# Editing a nanobody against a Sinomonas NIPSNAP protein

The nanobody covered a surface of helices and neighboring strands on a NIPSNAP domain-containing protein from Sinomonas, mostly with its CDR3 loop. All structures and binding outcomes here came from computation, not measurement.

Target, possibly one domain of the protein: MYRLRAVCIVQYGKFREFAGLAKRISDVCEAKGWAKPRLLVPTAGANNEAVLEFEYPDLATLEAENRSQMTDPEFMGPYRESAAYIYPQTARTEIYEDAFDIA

Starting nanobody: QVQLVESGGGVVQPGRSLRLSCAASGSTSNIVIEGWYRQAPGKQRELVASIWSGNGFTNYADSVKGRFTISRDNSKNTMYLQMNSLKPEDTAVYYCYALVQIAAFGFLAEFELYWGQGTQVTVSS

Predicted starting complex, target first:
């Protein structure tokens, strides 16, 4: 299991607008049969941080859906609009792999 | 933009070892994850091992844990898979792969997945 996290700092007073973009992205993903992201915000952490987290069974699925998203106007619209509501220099993408079979 | 070339496959007896190599060339500084998949006849391609460029974290399929070790030599841009205690069920074509970050603007980066040509490993008595 892979988890892709798109992390950014949302501009003060703009969280509702950013969350609207996140919802539009989530709805597009659902309609296209892509992984549907979760919107995460810190309850104890960096102020105004927001995280969109996608889950994938393998890297091939992650790459194929990422490629499709980057060429889809319905995804790219709200994605491009995000620059108006974040500090763009704070944006980063992190990929996590489920690890450690503790048993 | 990235080329991957595997080597080190072959035919070995059960219980023996092999070391696979994956030499990377091109725009390798943007590789974020690399590793090995394998595909046995009549089966789907499965993840064997991965290694993360930034922190060196490694992960293994349950079927190879404790027997296989993935590592990287940054000076040679080469990834290795040390396969110990080989079993007939390890027989497969082994593919190295690399996930490369292409661009990051906005909150989501763009990625591309590269594959090698594959190298055959056969474990039989």
């Amino acid at each position: 299991m892979y988890r892709l996290r798109a992390v950014c700092i949302v501009q003060y007073g703009k969280f509702r607008e950013f969350a609207g973009l996140a919802k539009r992205i989530s709805d597009v993903c659902e309609a296209k049969g892509w992984a549907k992201p979760r919107l995460l915000v810190p309850t104890a952490g960096a102020n105004n941080e927001a995280v969109l987290e996608f889950e994938y069974p393998d890297l091939a699925t992650l790459e194929a859906e990422n490629r499709s998203q980057m060429t889809d106007p319905e995804f790219m619209g709200p994605y491009r609009e995000s620059a108006a509501y974040i500090y763009p220099q704070t944006a980063r993408t992190e990929i996590y792999e489920d690890a450690f079979d503790i048993a | 933009q990235v080329q991957l070339v595997e080597s080190g496959g072959g035919v070995v007896q059960p219980g023996r070892s092999l070391r696979l190599s994956c030499a990377a060339s091109g725009s390798t500084s943007n590789i974020v994850i690399e590793g090995w998949y394998r595909q046995a006849p009549g089966k789907q391609r499965e993840l064997v091992a991965s290694i993360w460029s930034g922190n060196g974290f490694t992960n293994y399929a349950d079927s190879v844990k404790g027997r296989f070790t993935i590592s990287r030599d940054n000076s040679k841009n080469t990834m290795y898979l040390q396969m110990n205690s080989l079993k007939p069920e390890d027989t497969a074509v082994y593919y190295c792969y690399a996930l490369v970050q292409i661009a990051a603007f906005g909150f989501l980066a763009e990625f591309e997945l590269y594959w090698g040509q594959g190298t055959q490993v056969t474990v039989s008595s």

Numbering runs sequentially along each chain, not by an antibody scheme. Each step edited the incumbent, the best binder so far, and was compared with it.

## Step 1: E112→R

Binder E112, in CDR3, only grazed target E63. With E112→R, predicted binding was stronger, making this the incumbent. Arginine lay against target R67 despite their shared charge, and binder F111 gained contact with target N66. Added packing and the removal of an acid near E63 may both have contributed.

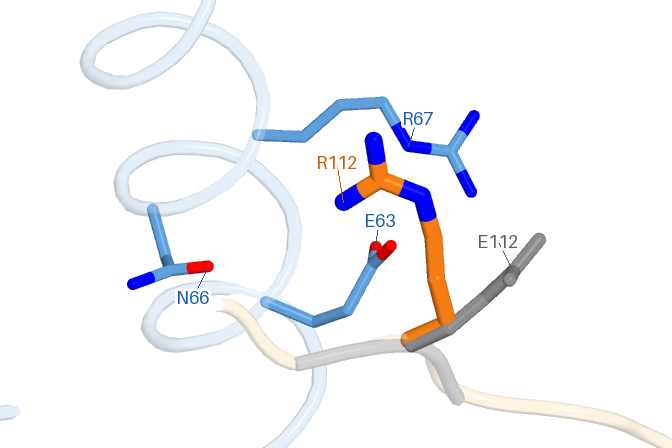
E112→R near target E63, N66 and R67, with the old side chain gray, the new one orange and target residues blue. The close-ups each come from a single predicted structure, whose polar contacts are dashed; the text goes by what most predictions agree on, which may be fewer bonds.

## Step 2: G106→L

Binder G106 made a backbone hydrogen bond to target Y79. G106→L left predicted affinity about level and was not kept. Leucine packed against target Y79 and A83, but its neighbors lost contacts with target I25 and A6, perhaps cancelling the gain.

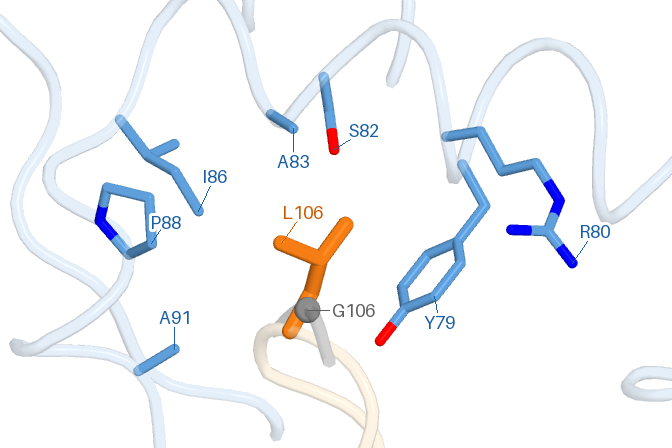
G106→L near target Y79 and A83.

## Step 3: R112→K

Binder R112 rested on target R67. R112→K was predicted to impair binding and was dropped. Lysine hardly reached target E63 and gave up the R67 contact, suggesting that arginine's broad, flat tip offered something beyond positive charge.

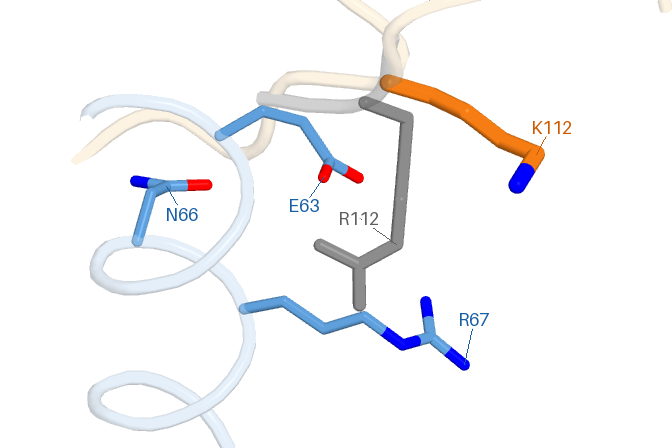
R112→K near target E63 and R67.

## Step 4: S50→D + L99→I + R112→L + L113→I

Binder S50, in CDR2, brushed target E97. In CDR3, L99 touched target E63, R112 met R67, and L113 covered A60 and E63. Predicted binding was far weaker, and the incumbent stood. No reliable pose emerged, so an acid near E97 and β-branched side chains against the helix were only suspects.

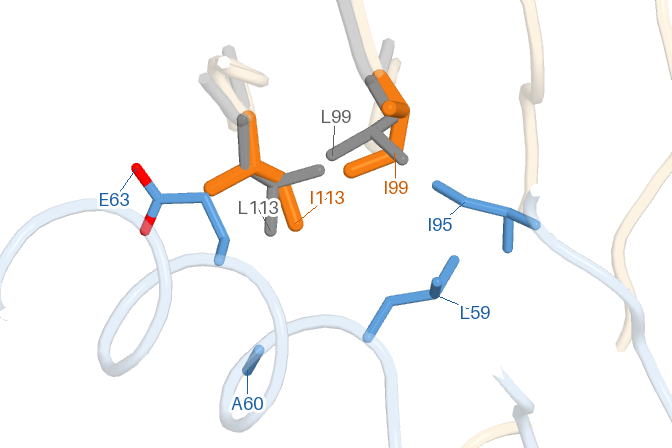
L113→I and L99→I near target L59, A60, E63 and I95.

## Step 5: W52→I + F107→G + E110→Q + R112→H

Binder W52 touched target Y96 and E97, while F107 filled a pocket formed by target A6, C8, F18, I25, L52, Y79 and S82. Binder E110 and R112 met target M70 and R67, respectively. Predicted affinity was essentially unchanged, so nothing carried forward. I52 retained E97, Q110 retained M70, and H112 skimmed E63. G107 hydrogen-bonded to the target strand at T93, possibly offsetting the lost ring.

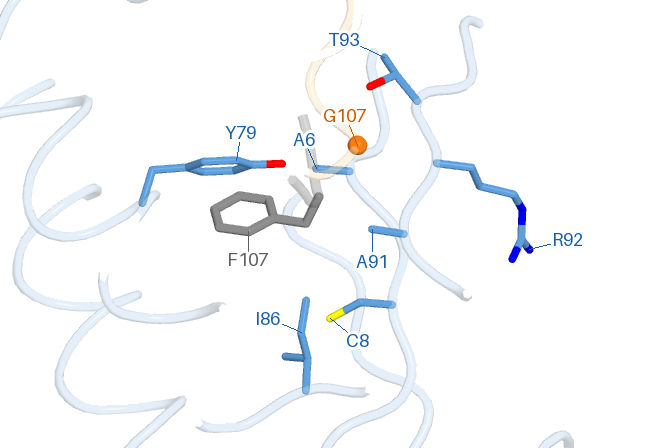
F107→G near target A6, C8, Y79 and T93.

## Step 6: I33→L + F105→L + E110→R + R112→P

Binder I33, in CDR1, touched target L59, and F105 lay on target Y79 and R80. E110 and R112 again started against target M70 and R67. The set was expected to hurt greatly and was discarded. The binder could not be placed with confidence. Proline may have distorted CDR3, or R110 may have been repelled by R67.

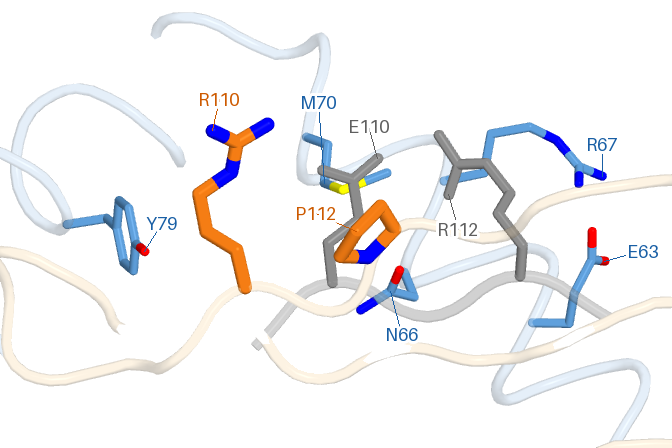
E110→R and R112→P near target E63, R67 and M70.

## Step 7: Y97→H + G106→N + F107→K + L113→K

Binder Y97 touched target L59, G106 bonded to Y79, F107 occupied its pocket, and L113 covered A60 and E63. Predicted affinity fell sharply, leaving the incumbent in place. The pose was uncertain. Burying lysine in a greasy pocket would be costly, but any of the edits could have been responsible.

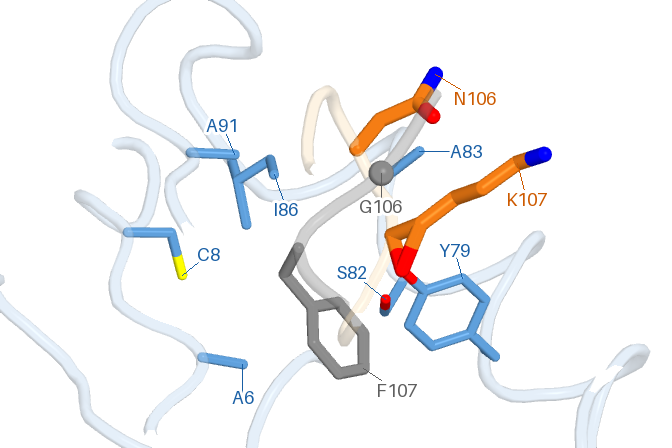
F107→K and G106→N near target A6, C8 and Y79.

## Step 8: L108→F + E110→G + F111→N + R112→L

Binder L108 sat among target L4, A6, M70, F75 and Y79, and binder F111 among target L4, N66, T93 and I95. E110 touched target M70, and R112 touched R67. Binding was predicted to be much weaker, and the variant was dropped. Without a dependable pose, losing F111's hydrophobic ring was just one plausible cause.

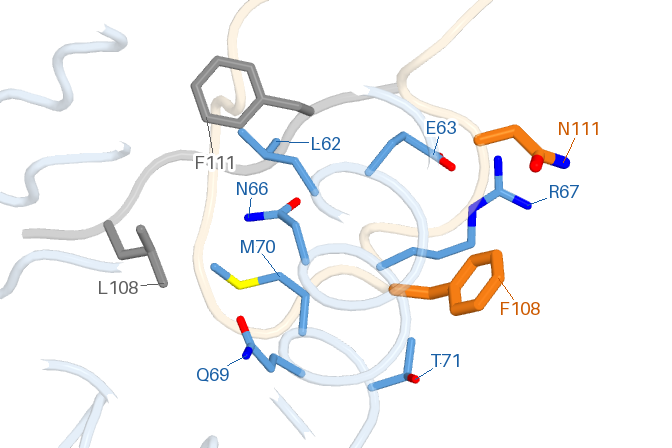
L108→F and F111→N near target N66, Q69 and M70, with the variant laid onto the earlier design's pose.

## Step 9: W52→I + L99→F

Binder W52 lay on target Y96 and E97, and L99 on target E63. The pair was predicted to improve binding and became the incumbent. I52 scarcely met E97, whereas F99 reached target L59, L62 and I95. An aromatic ring suits that hydrophobic patch and plausibly helped, though neither edit was tested alone.

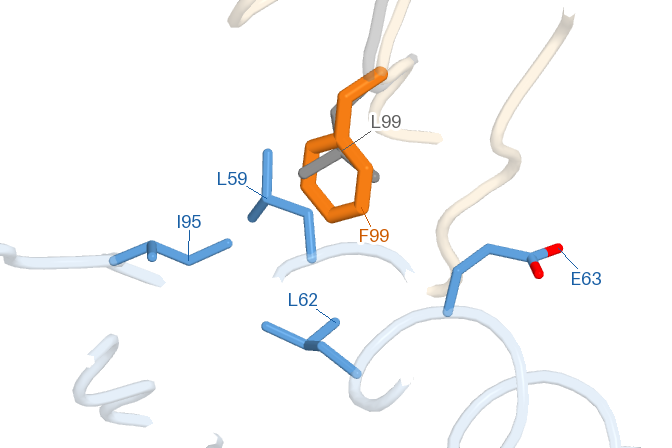
L99→F near target L59, L62, E63 and I95.

## Step 10: G106→L + F107→G + L108→Y + E110→L

Binder G106 bonded to target Y79, F107 filled its pocket, L108 sat in the cluster around target F75, and E110 touched target M70. Predicted affinity was far higher, and all four edits entered the incumbent.

L106 packed on target Y79, A83 and P88, and G107 paired backbone to backbone with target T93. Y108 kept most of leucine's contacts and added a hydrogen bond to target Q69. L110 covered target N66 and M70, and binder R112 formed a salt bridge with target E63. Glycine may have let the loop settle against the strand while its neighbors supplied packing. G106→L alone had been neutral, so the gain probably involved the other edits.

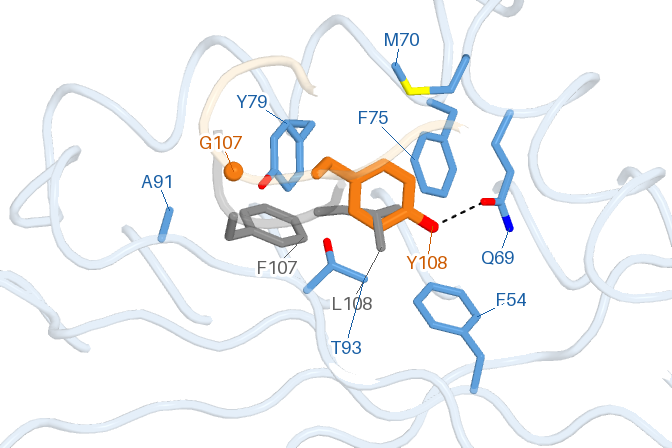
L108→Y and F107→G near target Q69, F75, Y79 and T93.

## Step 11: F105→K

Binder F105 now rested on target M76 and R80. With F105→K, predicted binding was weaker, so phenylalanine stayed. Lysine touched target M70 but brought positive charge near R80, and binder L106 lost target A83. Repulsion and lost ring packing were likely causes.

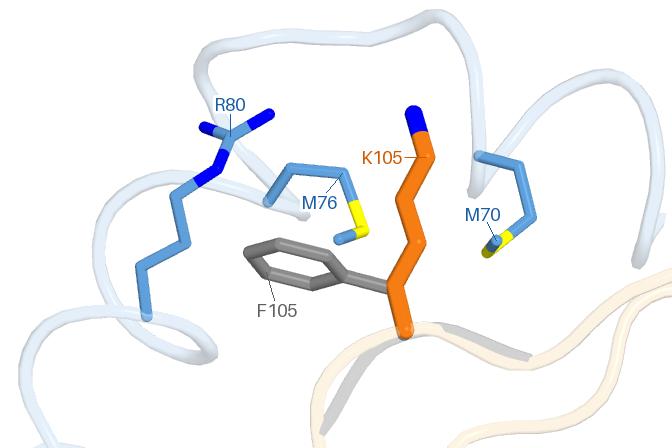
F105→K near target M70, M76 and R80.

## Step 12: F57→W + F105→Y + G107→A + Y108→M

Binder F57, in CDR2, touched target A99, and F105 touched M76 and R80. G107 bonded to target T93, and Y108 to Q69 and Y79. The combination was expected to hurt badly and was rejected. W57 and Y105 added contacts, and A107 reached target A6 and A91. However, the backbone pairing with T93, the Q69 bond and the E63 salt bridge disappeared, perhaps outweighing the extra packing.

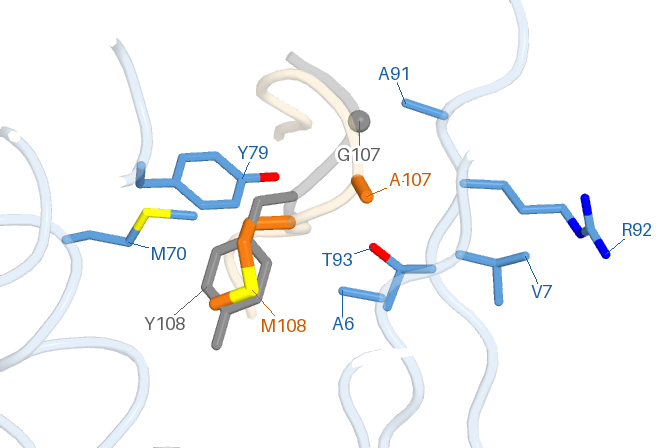
Y108→M and G107→A near target A6, M70, Y79 and T93.

## Step 13: L110→Q

Binder L110 covered target N66 and M70. L110→Q made little difference to predicted binding and was not adopted. Glutamine retained only M70, suggesting that this position tolerated a polar side chain.

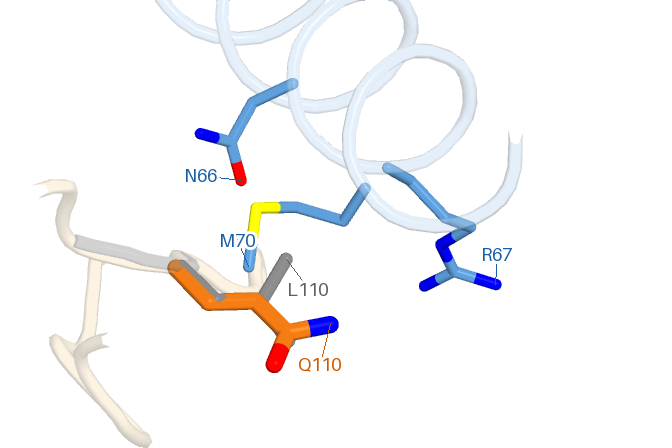
L110→Q near target N66, R67 and M70.

## Step 14: L113→E

Binder L113 packed against target A60 and E63. L113→E was predicted to impair binding severely and was discarded. Glutamate kept both contacts but placed its negative charge beside E63, a likely source of repulsion. Binder F99 also lost target I95.

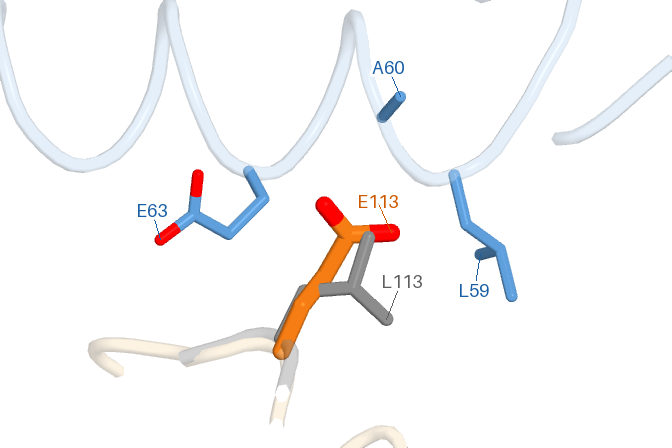
L113→E near target L59, A60 and E63.

## Step 15: L113→W

L113→W replaced the same leucine over target A60 and E63. Predicted affinity was much lower, so leucine remained. Tryptophan touched only E63, and both the R112 salt bridge and F99's contact with target I95 vanished. The bulky ring probably disturbed its neighbors, so size appeared to matter as well as charge.

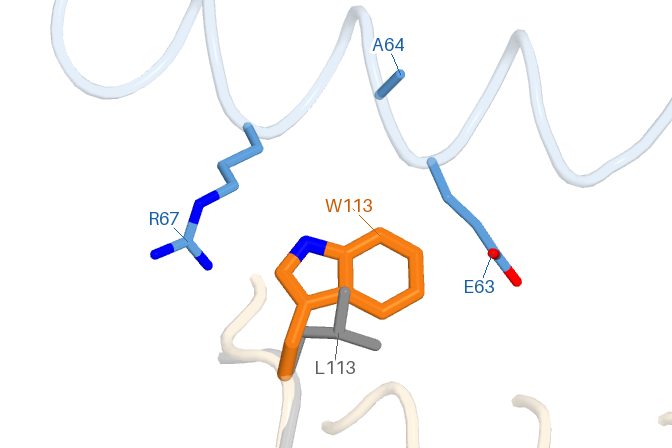
L113→W near target E63, A64 and R67, with the old binder laid onto the new pose.

## Step 16: F57→Y

Binder F57 leaned on target A99. After F57→Y, predicted binding was much the same, and the incumbent stayed. Tyrosine kept that contact, and its hydroxyl apparently found no partner.

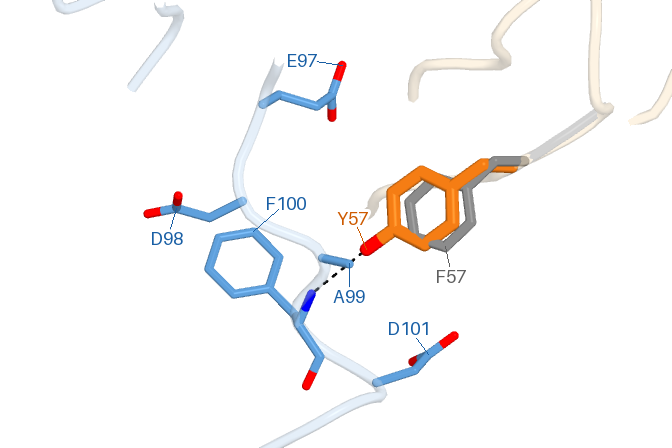
F57→Y near target E97, D98 and A99.

## Step 17: I52→M + L106→V + Y108→W + F111→W

Binder I52 grazed target E97, and L106 covered Y79, A83 and P88. Y108 bonded to target Q69, while F111 packed on T93 and I95. Predicted binding was far weaker, and the edits were dropped. M52 touched E97 and both tryptophans found new partners, but V106 lost leucine's packing, W108 lacked the Q69 bond, and W111 left T93. Extra bulk seemingly could not replace those interactions.

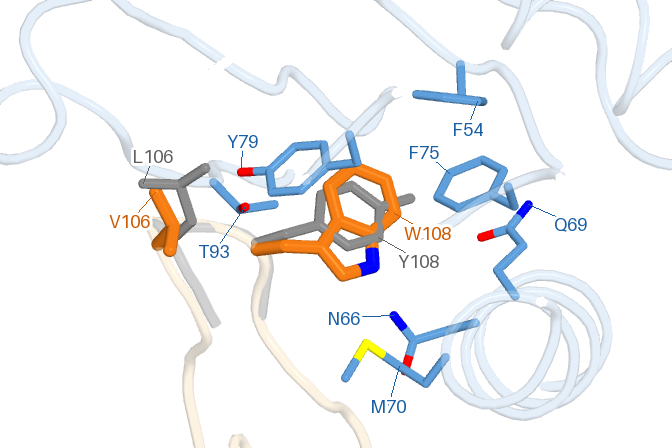
Y108→W and L106→V near target F54, Q69, F75 and Y79.

## Step 18: G107→P + Y108→L

Binder G107 paired with target T93, and Y108 bonded to target Q69 and Y79. The edits were expected to hurt substantially and were not kept. Both new residues packed on Y79, but all those hydrogen bonds were gone, and binder F105 lost target M76 and R80. Proline lacks a backbone NH and leucine a hydroxyl, so either may have contributed.

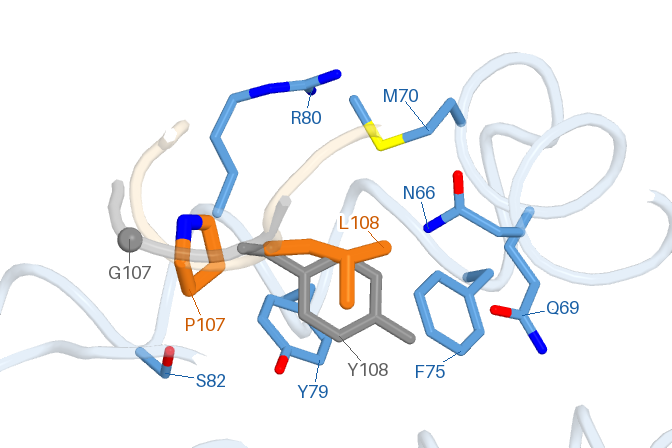
Y108→L and G107→P near target Q69, F75 and Y79.

## The final design

The best design came from step 10 and carried W52→I + L99→F + G106→L + F107→G + L108→Y + E110→L + E112→R. Its predicted binding was far stronger than the starting nanobody's, with a confidently modelled interface.

Final nanobody: QVQLVESGGGVVQPGRSLRLSCAASGSTSNIVIEGWYRQAPGKQRELVASIISGNGFTNYADSVKGRFTISRDNSKNTMYLQMNSLKPEDTAVYYCYAFVQIAAFLGYALFRLYWGQGTQVTVSS

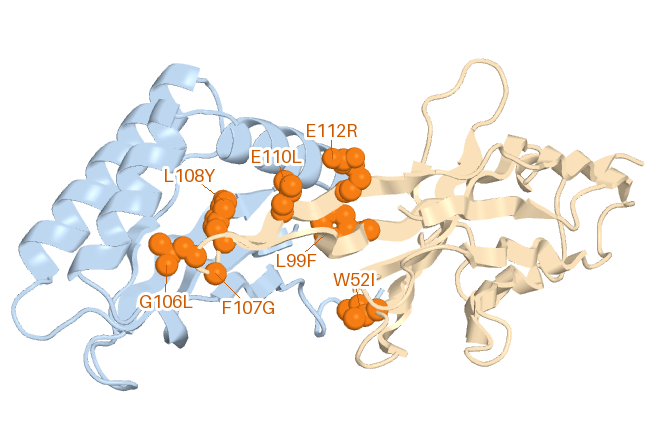
The final complex, with the target pale blue, the binder pale orange and side chains that differ from the start as orange spheres.

## What this target wants from a binder

The predictions favored a CDR3 that combined hydrophobic packing with backbone hydrogen bonds to target N66, Y79 and T93. The preferred core had leucine at binder 106, glycine at 107 against the strand, and tyrosine at 108 reaching target Q69, although these arrived together. Phenylalanines at binder 99 and 111 covered the patch around target I95.

Single edits gave the firmest guidance, favoring phenylalanine over lysine at binder 105, arginine over glutamate or lysine at 112, and leucine at 113. Binder 57 tolerated tyrosine, and 110 glutamine. The predictions argued against positive charge at 105 beside target R80, against an acid or a bulky ring at 113 beside target E63, and against combinations that broke the T93 pairing and the Q69 bond.